Recognition of an archaeal stress-response barrel domain by a nanobody

An isoleucine on one of the target's helices lay at the heart of this site, enclosed by hydrophobic side chains from the nanobody. The target was a stress-response A/B barrel domain-containing protein from the DPANN group, possibly a single domain of it. All structures and binding outcomes here were computed predictions, and none was measured.

Target sequence: MYIHIALFKWKQNVTTAQIKKTLQSIKKLKTKIKGVTSIYCGKNVHKMAKGFTHGAVIIAENKSALTSYRKHVDHIQIAETVIATTKDGLGFDFEDSQI

Starting nanobody: QVQLVESGGGLVQPGGSLRLSCAASGFTDDDSVYGWFRQDPGKEREFVAALFLIGGVTAYADSVKGRFTISRDNAKNTLYLQMNNPKPEDTAVYYCARGSLDTLFVAARDVDYWGQGTQVTVSS

The two are predicted to dock like this:
């Protein structure tokens, strides 16, 4: 099981409606990509946010499913929007395994 | 194995134009993102433009949108930045950059491969 975490730090002039639209578009990708089992998006409610106010978690069966997720035409269109609206972003990918 | 070589930098007058080129060598994956970053002395490299190889989607920093155009010649494996109506604040070292779809490609840490940089100076 492979897990992709994306954290977003938005530009100052970005509205809640723009953020919601972007996160909803990410959630819709679950139904379009074989091997993506779950997508969760939400607002960061932790005090130690360091300006990253929202996140997305993508759960996939394997690394190939995450590759398919990233290459999907709808994801590339979302990436253009994210570049235009974010000040910074963090990605964190890991395999769910015993350490 | 991947190498990026910039050319075309130099002195340009405000309101003029300049085209930067980046010759890329090595194998290109379809998940590649090519782009341009620039750097003032003592600062981090800042995003200028990106081109997603899949779909040909482009993105620009707000400061250059409508003035600069990123493009690629697939046959020559060459990336371009057309700089129209440059301003003094566009003076910087410009870097060709390559990364992949697994990043946002908005920060220097997102870049896998850098060119050597080419100086662009916009005089008054």
């Amino acid at each position: 099981m492979y897990i992709h975490i994306a954290l977003f730090k938005w530009k100052q002039n970005v509205t809640t409606a723009q953020i919601k639209k972007t996160l909803q578009s990410i959630k819709k990708l679950k139904t379009k990509i074989k091997g993506v089992t779950s997508i969760y998006c939400g607002k960061n409610v932790h005090k130690m946010a360091k300006g990253f106010t929202h996140g997305a978690v993508i759960i996939a069966e394997n690394k190939s499913a995450l590759t398919s997720y990233r290459k999907h035409v709808d994801h590339i269109q979302i990436a253009e929007t994210v570049i235009a609206t974010t000040k910074d972003g963090l990605g964190f990918d890991f395999e769910d395994s015993q350490i | 194995q991947v190498q990026l070589v910039e050319s075309g930098g130099g002195l340009v007058q405000p309101g003029g134009s300049l085209r930067l080129s980046c010759a890329a060598s090595g194998f290109t994956d379809d998940d590649s993102v090519y782009g341009w970053f620039r750097q003032d002395p003592g600062k981090e490299r800042e995003f200028v433009a990106a081109l997603f190889l899949i779909g040909g989607v482009t993105a620009y920093a707000d400061s250059v949108k409508g003035r600069f155009t990123i493009s690629r010649d697939n046959a020559k494996n060459t990336l371009y930045l057309q700089m129209n109506n440059p301003k003094p604040e566009d003076t910087a070292v410009y870097y060709c950059a390559r990364g992949s779809l697994d990043t946002l490609f908005v920060a220097a840490r997102d870049v896998d491969y850098w060119g050597q940089g080419t100086q662009v100076t916009v005089s008054s």

Numbering ran sequentially along each chain, not by an antibody scheme, and all changes were in the nanobody. Initially its Phe47, Phe52, Ala59 and Val106 surrounded that isoleucine, the target's Ile83, while CDR3 reached from the target's Arg70 to the strand bearing Asp88 and Gly89.

The first mutant, D102S, shortened a CDR3 aspartate that rested against the target's Arg70. Predicted affinity was essentially unchanged. Serine only grazed the arginine, suggesting that the original contact contributed little, and the change was not kept.

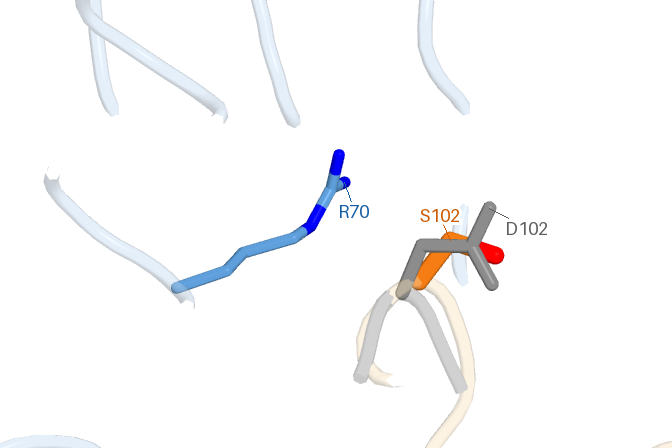
D102S beside the target's Arg70, with the old side chain gray, the new one orange and target residues blue. In every panel, a dashed line is a polar contact in that particular model; the text goes by what most predictions agree on, which may be fewer bonds.

F52S/T58S/D102S repeated that change and altered CDR2, where Phe52 covered the target's Ile76, Ala79 and Ile83 and Thr58 brushed its Glu80. The calculation disfavored this mutant and gave no reliable bound structure. Since D102S alone had been neutral, the loss of the aromatic ring was a plausible cause, though Thr58 changed too.

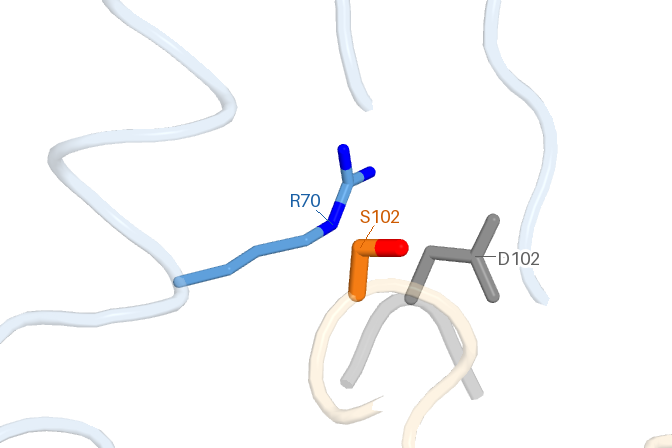
D102S near the target's Arg70, overlaid on the earlier pose.

In V57I/L101K/D102E/R109K, Val57 had touched the target's Ile76 and Glu80, Leu101 its Arg70, Lys71 and Ile76, and Asp102 its Arg70. Arg109 had formed a salt bridge to the target's Asp88 and a hydrogen bond to the Gly89 backbone. Binding was predicted to weaken. The placement was uncertain, but lysine at 101 may have been repelled by its basic neighbors.

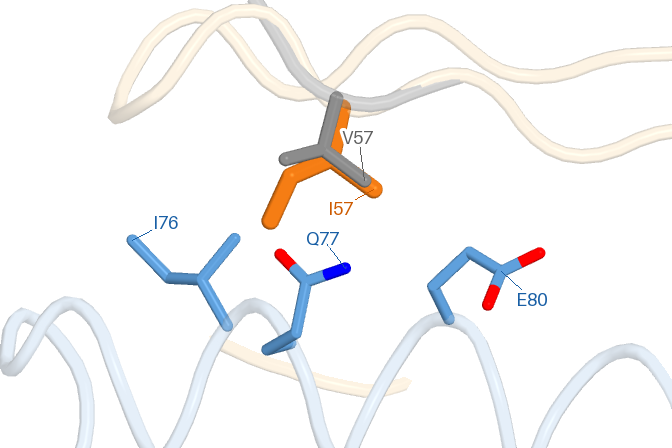
V57I with the target's Ile76, Gln77 and Glu80, overlaid on the earlier pose.

D30Q/D31N/A59N/L101I changed Leu101 along with Asp30, which paired with the target's Lys71, Asp31, which grazed it, and Ala59, which lay against the target's Glu80 and Ile83. This mutant was less likely to bind, by the model, and had no dependable pose. Neutralizing CDR1 or crowding the small alanine's position could each have been costly.

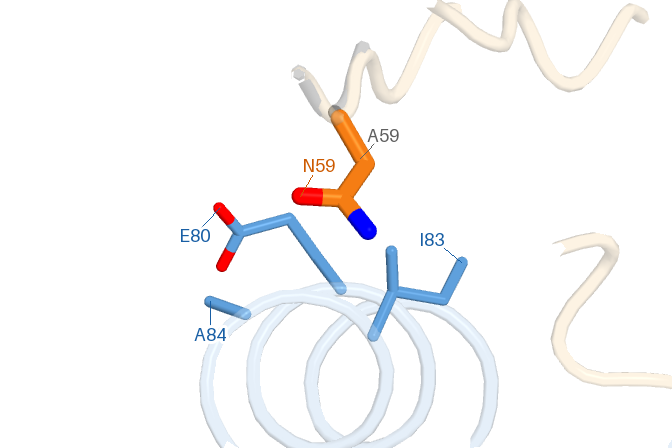
A59N with the target's Glu80, Ile83 and Ala84, overlaid on the earlier pose.

D31S/F52Y/I54S/R109Q altered Asp31, Phe52, the salt-bridging Arg109 and Ile54, which leaned on the target's Lys71 and Ile76. It was expected to reduce affinity. No contacts could be assigned with confidence, but a more polar CDR2 probably suited the hydrophobic helix face poorly, and glutamine could not form a salt bridge.

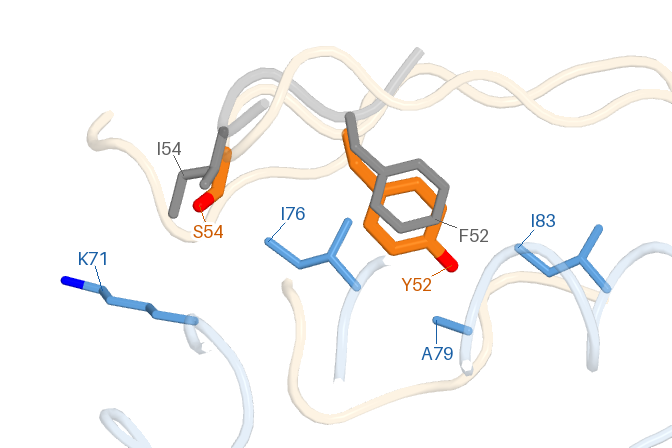
F52Y and I54S with the target's Lys71, Ile76, Ala79 and Ile83.

F52Y/L101W/D102E enlarged Phe52, over the target's Ala79, and the two CDR3 residues against its Arg70. The calculation disfavored the combination, leaving its position unresolved. The added bulk may not have fitted against the helix.

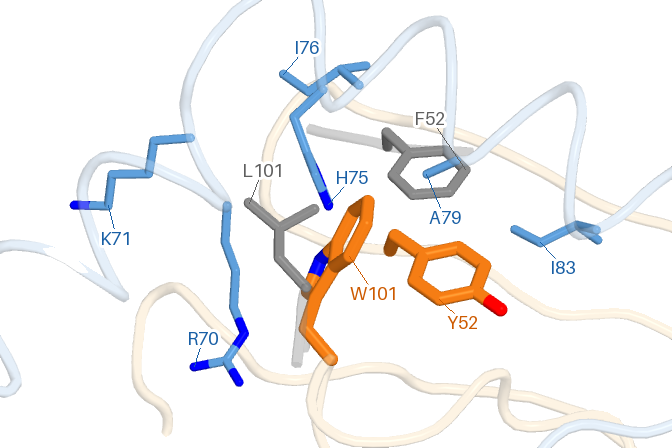
L101W and F52Y with the target's Arg70, Lys71, Ile76 and Ile83.

F105W replaced a CDR3 phenylalanine that had no steady contact with the target. It was predicted to strengthen binding and became the best design so far. Tryptophan reached the target's Ile83, although the Asp30 salt bridge and the contact of Leu104 with the target's Val82 disappeared. The larger ring presumably buried enough hydrophobic surface to compensate.

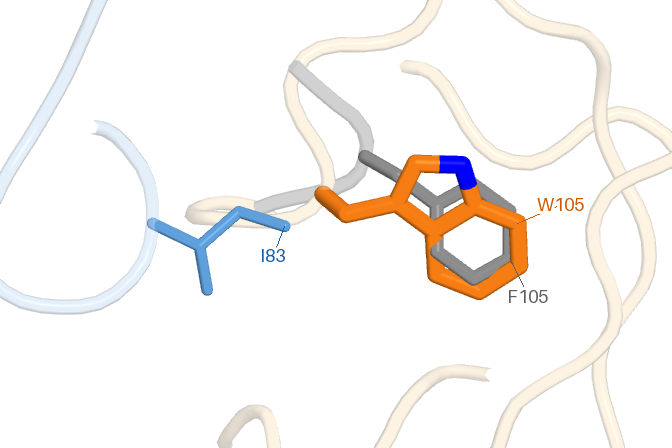
F105W beside the target's Ile83.

On this background, F52W/L101P/R109N changed Phe52 on the target's helix, Leu101 on its Arg70 and Lys71, and Arg109 at its Asp88. The mutant was much less likely to bind, by the model. With no trustworthy pose, an oversized ring, a loop constrained by proline and a lost salt bridge all remained possible causes.

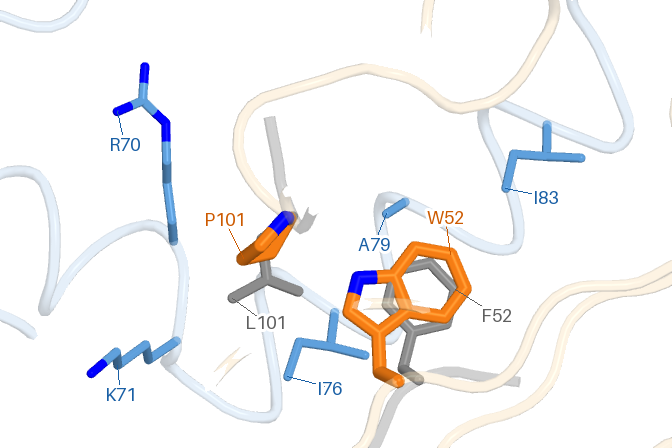
F52W and L101P with the target's Arg70, Lys71, Ile76 and Ile83.

D31S/A59R/L101Y/R109D altered Asp31, now resting on the target's Lys71, and Ala59 beside its Ile83, together with Leu101 and Arg109. A large reduction in affinity was expected, and no clear complex emerged. Aspartate at 109 would have faced the like charge of the target's Asp88, and arginine may have overfilled position 59.

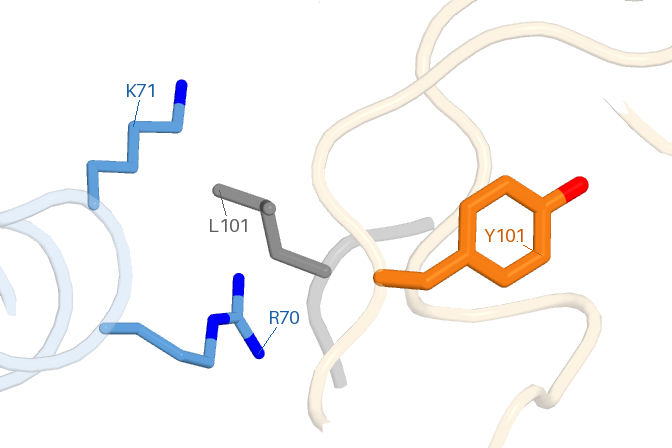
L101Y with the target's Arg70 and Lys71.

D31T/I54V/L101A changed three residues that lay against the target's Lys71. Binding was predicted to weaken. The pose was doubtful, but shorter side chains and a missing negative charge could have left the lysine poorly complemented.

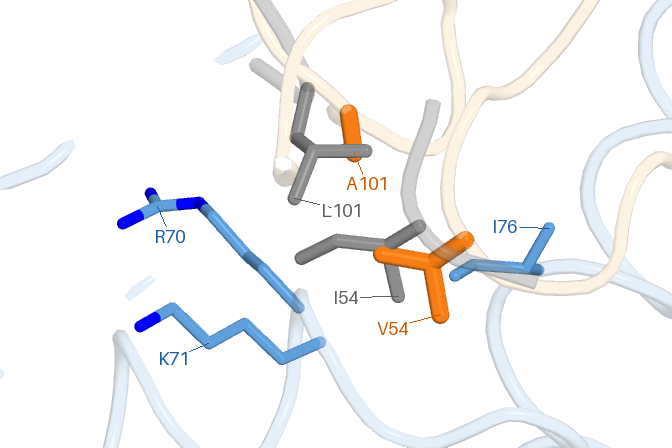
I54V and L101A with the target's Arg70, Lys71 and Ile76.

T58E/L101A/L104E again shortened Leu101, and put acids in place of Thr58, near the target's Glu80, and Leu104, on its Gly89 and Leu90. The calculation strongly disfavored it and settled on no convincing pose. One glutamate may have met charge repulsion, and the other a hydrophobic surface.

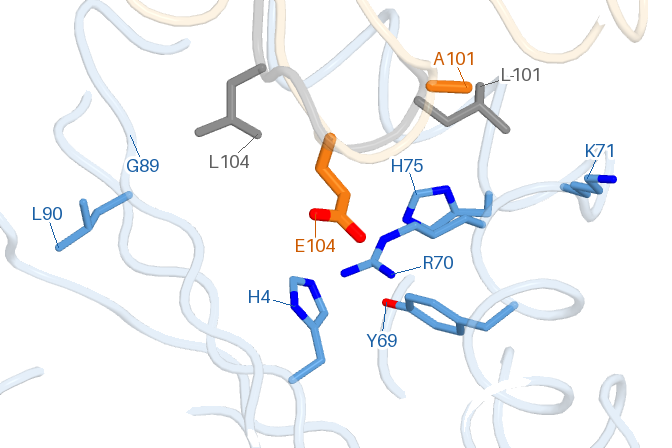
L104E and L101A with the target's Arg70, Lys71, Gly89 and Leu90, overlaid on the earlier pose.

L101G alone removed the side chain lying along the target's Arg70 and Lys71. This was expected to reduce affinity sharply. No reliable structure resulted, but the leucine's importance was isolated here: it probably packed against the aliphatic stems of the basic residues, steadied the loop, or both.

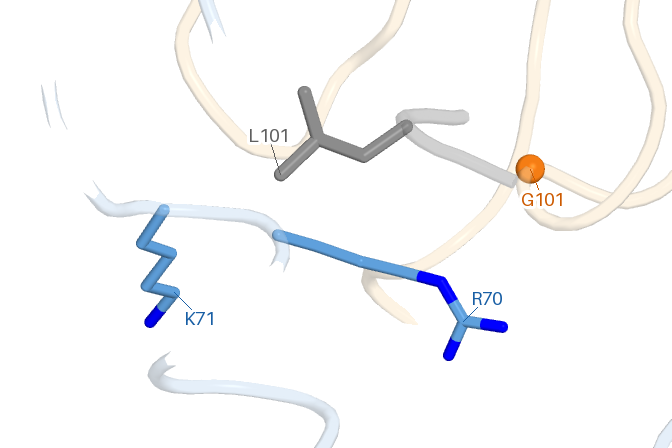
L101G with the target's Arg70 and Lys71.

T58A/T103N/L104F/A107L changed Leu104 on the target's strand, Thr58 and Ala107, which skimmed the target's Glu80 and Asp88 respectively, and Thr103, which had no steady partner. The calculation favored this mutant, making it the best design so far. Phe104 added the target's Ala6, Phe8 and Val82 to its contacts, and Leu107 rested on Asp88. The nanobody's Asp30 and Asp102 formed salt bridges to Lys71 and Arg70, and Leu101 regained Ile76. Better filling between helix and sheet was a likely reason, though no change was tested alone.

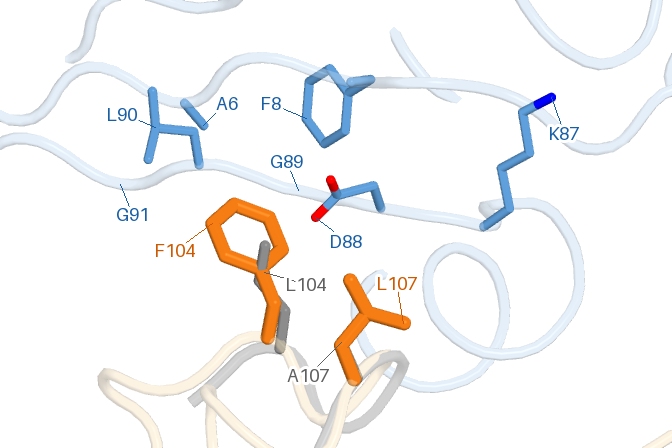
L104F and A107L with the target's Ala6, Phe8, Asp88, Gly89 and Leu90.

Next, G99Q/S100D/L101I changed two CDR3 residues without steady target contacts, plus Leu101 on the target's Arg70, Lys71 and Ile76. It was predicted to strengthen binding greatly and became the best design so far. Gln99 and Asp100 still had no steady partners, and Ile101 touched only Arg70. However, Phe104 reached the target's Ile26, Asp31 took over the Lys71 salt bridge from Asp30, and Leu107 left Asp88. Direct contacts at the changed positions did not explain the gain, and the loop may have adopted a better shape.

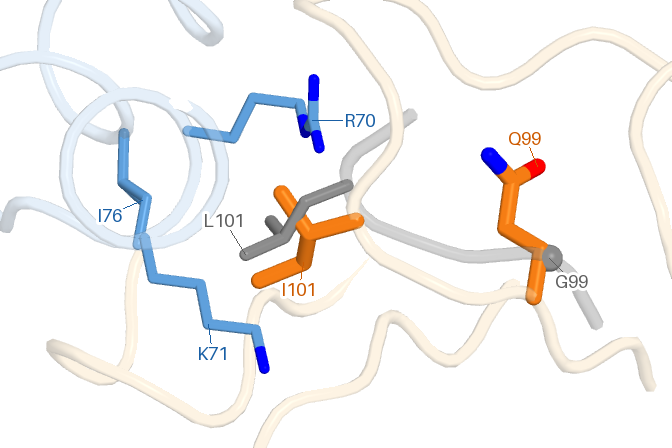
L101I and G99Q with the target's Arg70, Lys71 and Ile76.

I101L/N103T/F104I/W105F altered Ile101 on the target's Arg70, the lightly touching Asn103, and two aromatics. Phe104 had nestled among the target's Phe8, Ile26, His75, Ile78, Ala79 and Val82. Trp105 had covered its Ala6, Phe8, Val82 and Gly89 and hydrogen-bonded to Thr86. By the model, the mutant was far less likely to bind. Ile104 missed Ile26 and Ile78, and Phe105 could not make the hydrogen bond. These losses apparently outweighed new contacts elsewhere, including Leu101 with the target's Lys71.

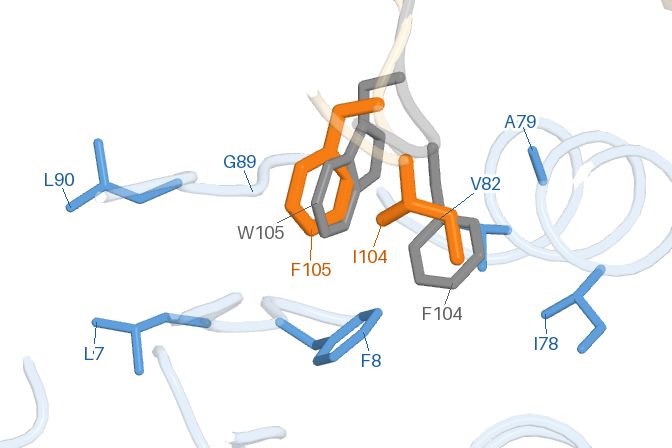
W105F and F104I with the target's Phe8, Ile78, Ala79, Val82 and Gly89.

V57I extended the CDR2 valine on the target's Ile76 and Glu80. The calculation was indifferent to it, and it was not kept. Isoleucine also touched the target's Gln77, but this polar neighbor presumably offered little to an extra methyl group.

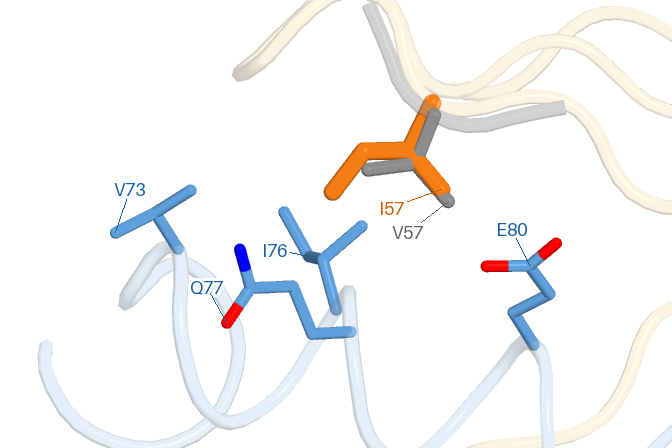
V57I with the target's Val73, Ile76, Gln77 and Glu80.

D112E lengthened a CDR3 aspartate with no steady target contact. No appreciable change in affinity was expected. Glutamate likewise found no partner and was not carried forward.

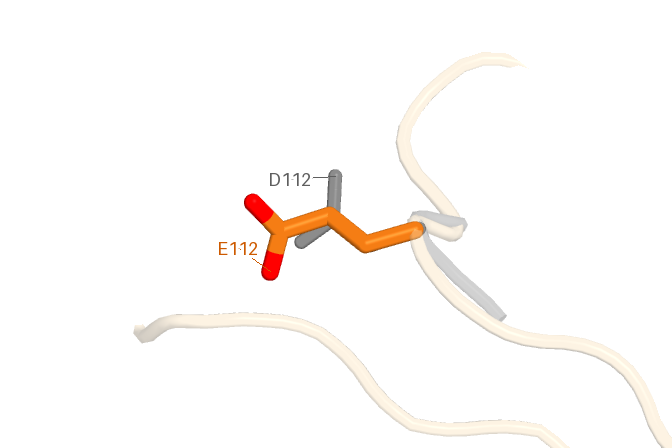
D112E, with no target residue close enough to be drawn.

The best design overall carried T58A/G99Q/S100D/L101I/T103N/L104F/F105W/A107L. It had a confidently modelled interface and was predicted to bind far better than the starting nanobody.

Final nanobody: QVQLVESGGGLVQPGGSLRLSCAASGFTDDDSVYGWFRQDPGKEREFVAALFLIGGVAAYADSVKGRFTISRDNAKNTLYLQMNNPKPEDTAVYYCARQDIDNFWVLARDVDYWGQGTQVTVSS

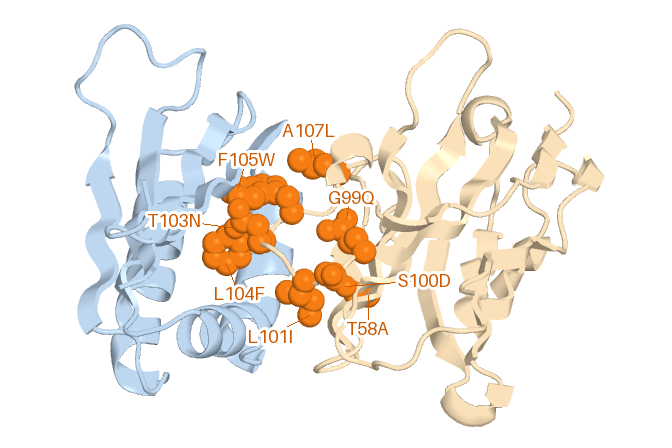
The final complex, with the target pale blue, the nanobody pale orange and side chains differing from the start as orange spheres.

For this target, the predictions favored large aromatics between helix and sheet: phenylalanine at nanobody position 104, reaching the target's Phe8 and Ile26, and tryptophan at 105, hydrogen-bonding to its Thr86. The helix face at Ile76, Ala79 and Ile83 was matched by the nanobody's Phe47, Phe52, Ile54, Val57 and small Ala59, and the target's Arg70 by a branched aliphatic residue at 101. Complementary charges bordered this core, with the nanobody's Asp31, Asp62 and Arg109 pairing with the target's Lys71, Lys11 and Asp88, respectively.

The predictions argued most directly against glycine at 101. They also disfavored replacing Phe52 or Arg109, enlarging Ala59, shrinking the two CDR3 aromatics and putting an acid at 104, although these changes were seen only in combinations.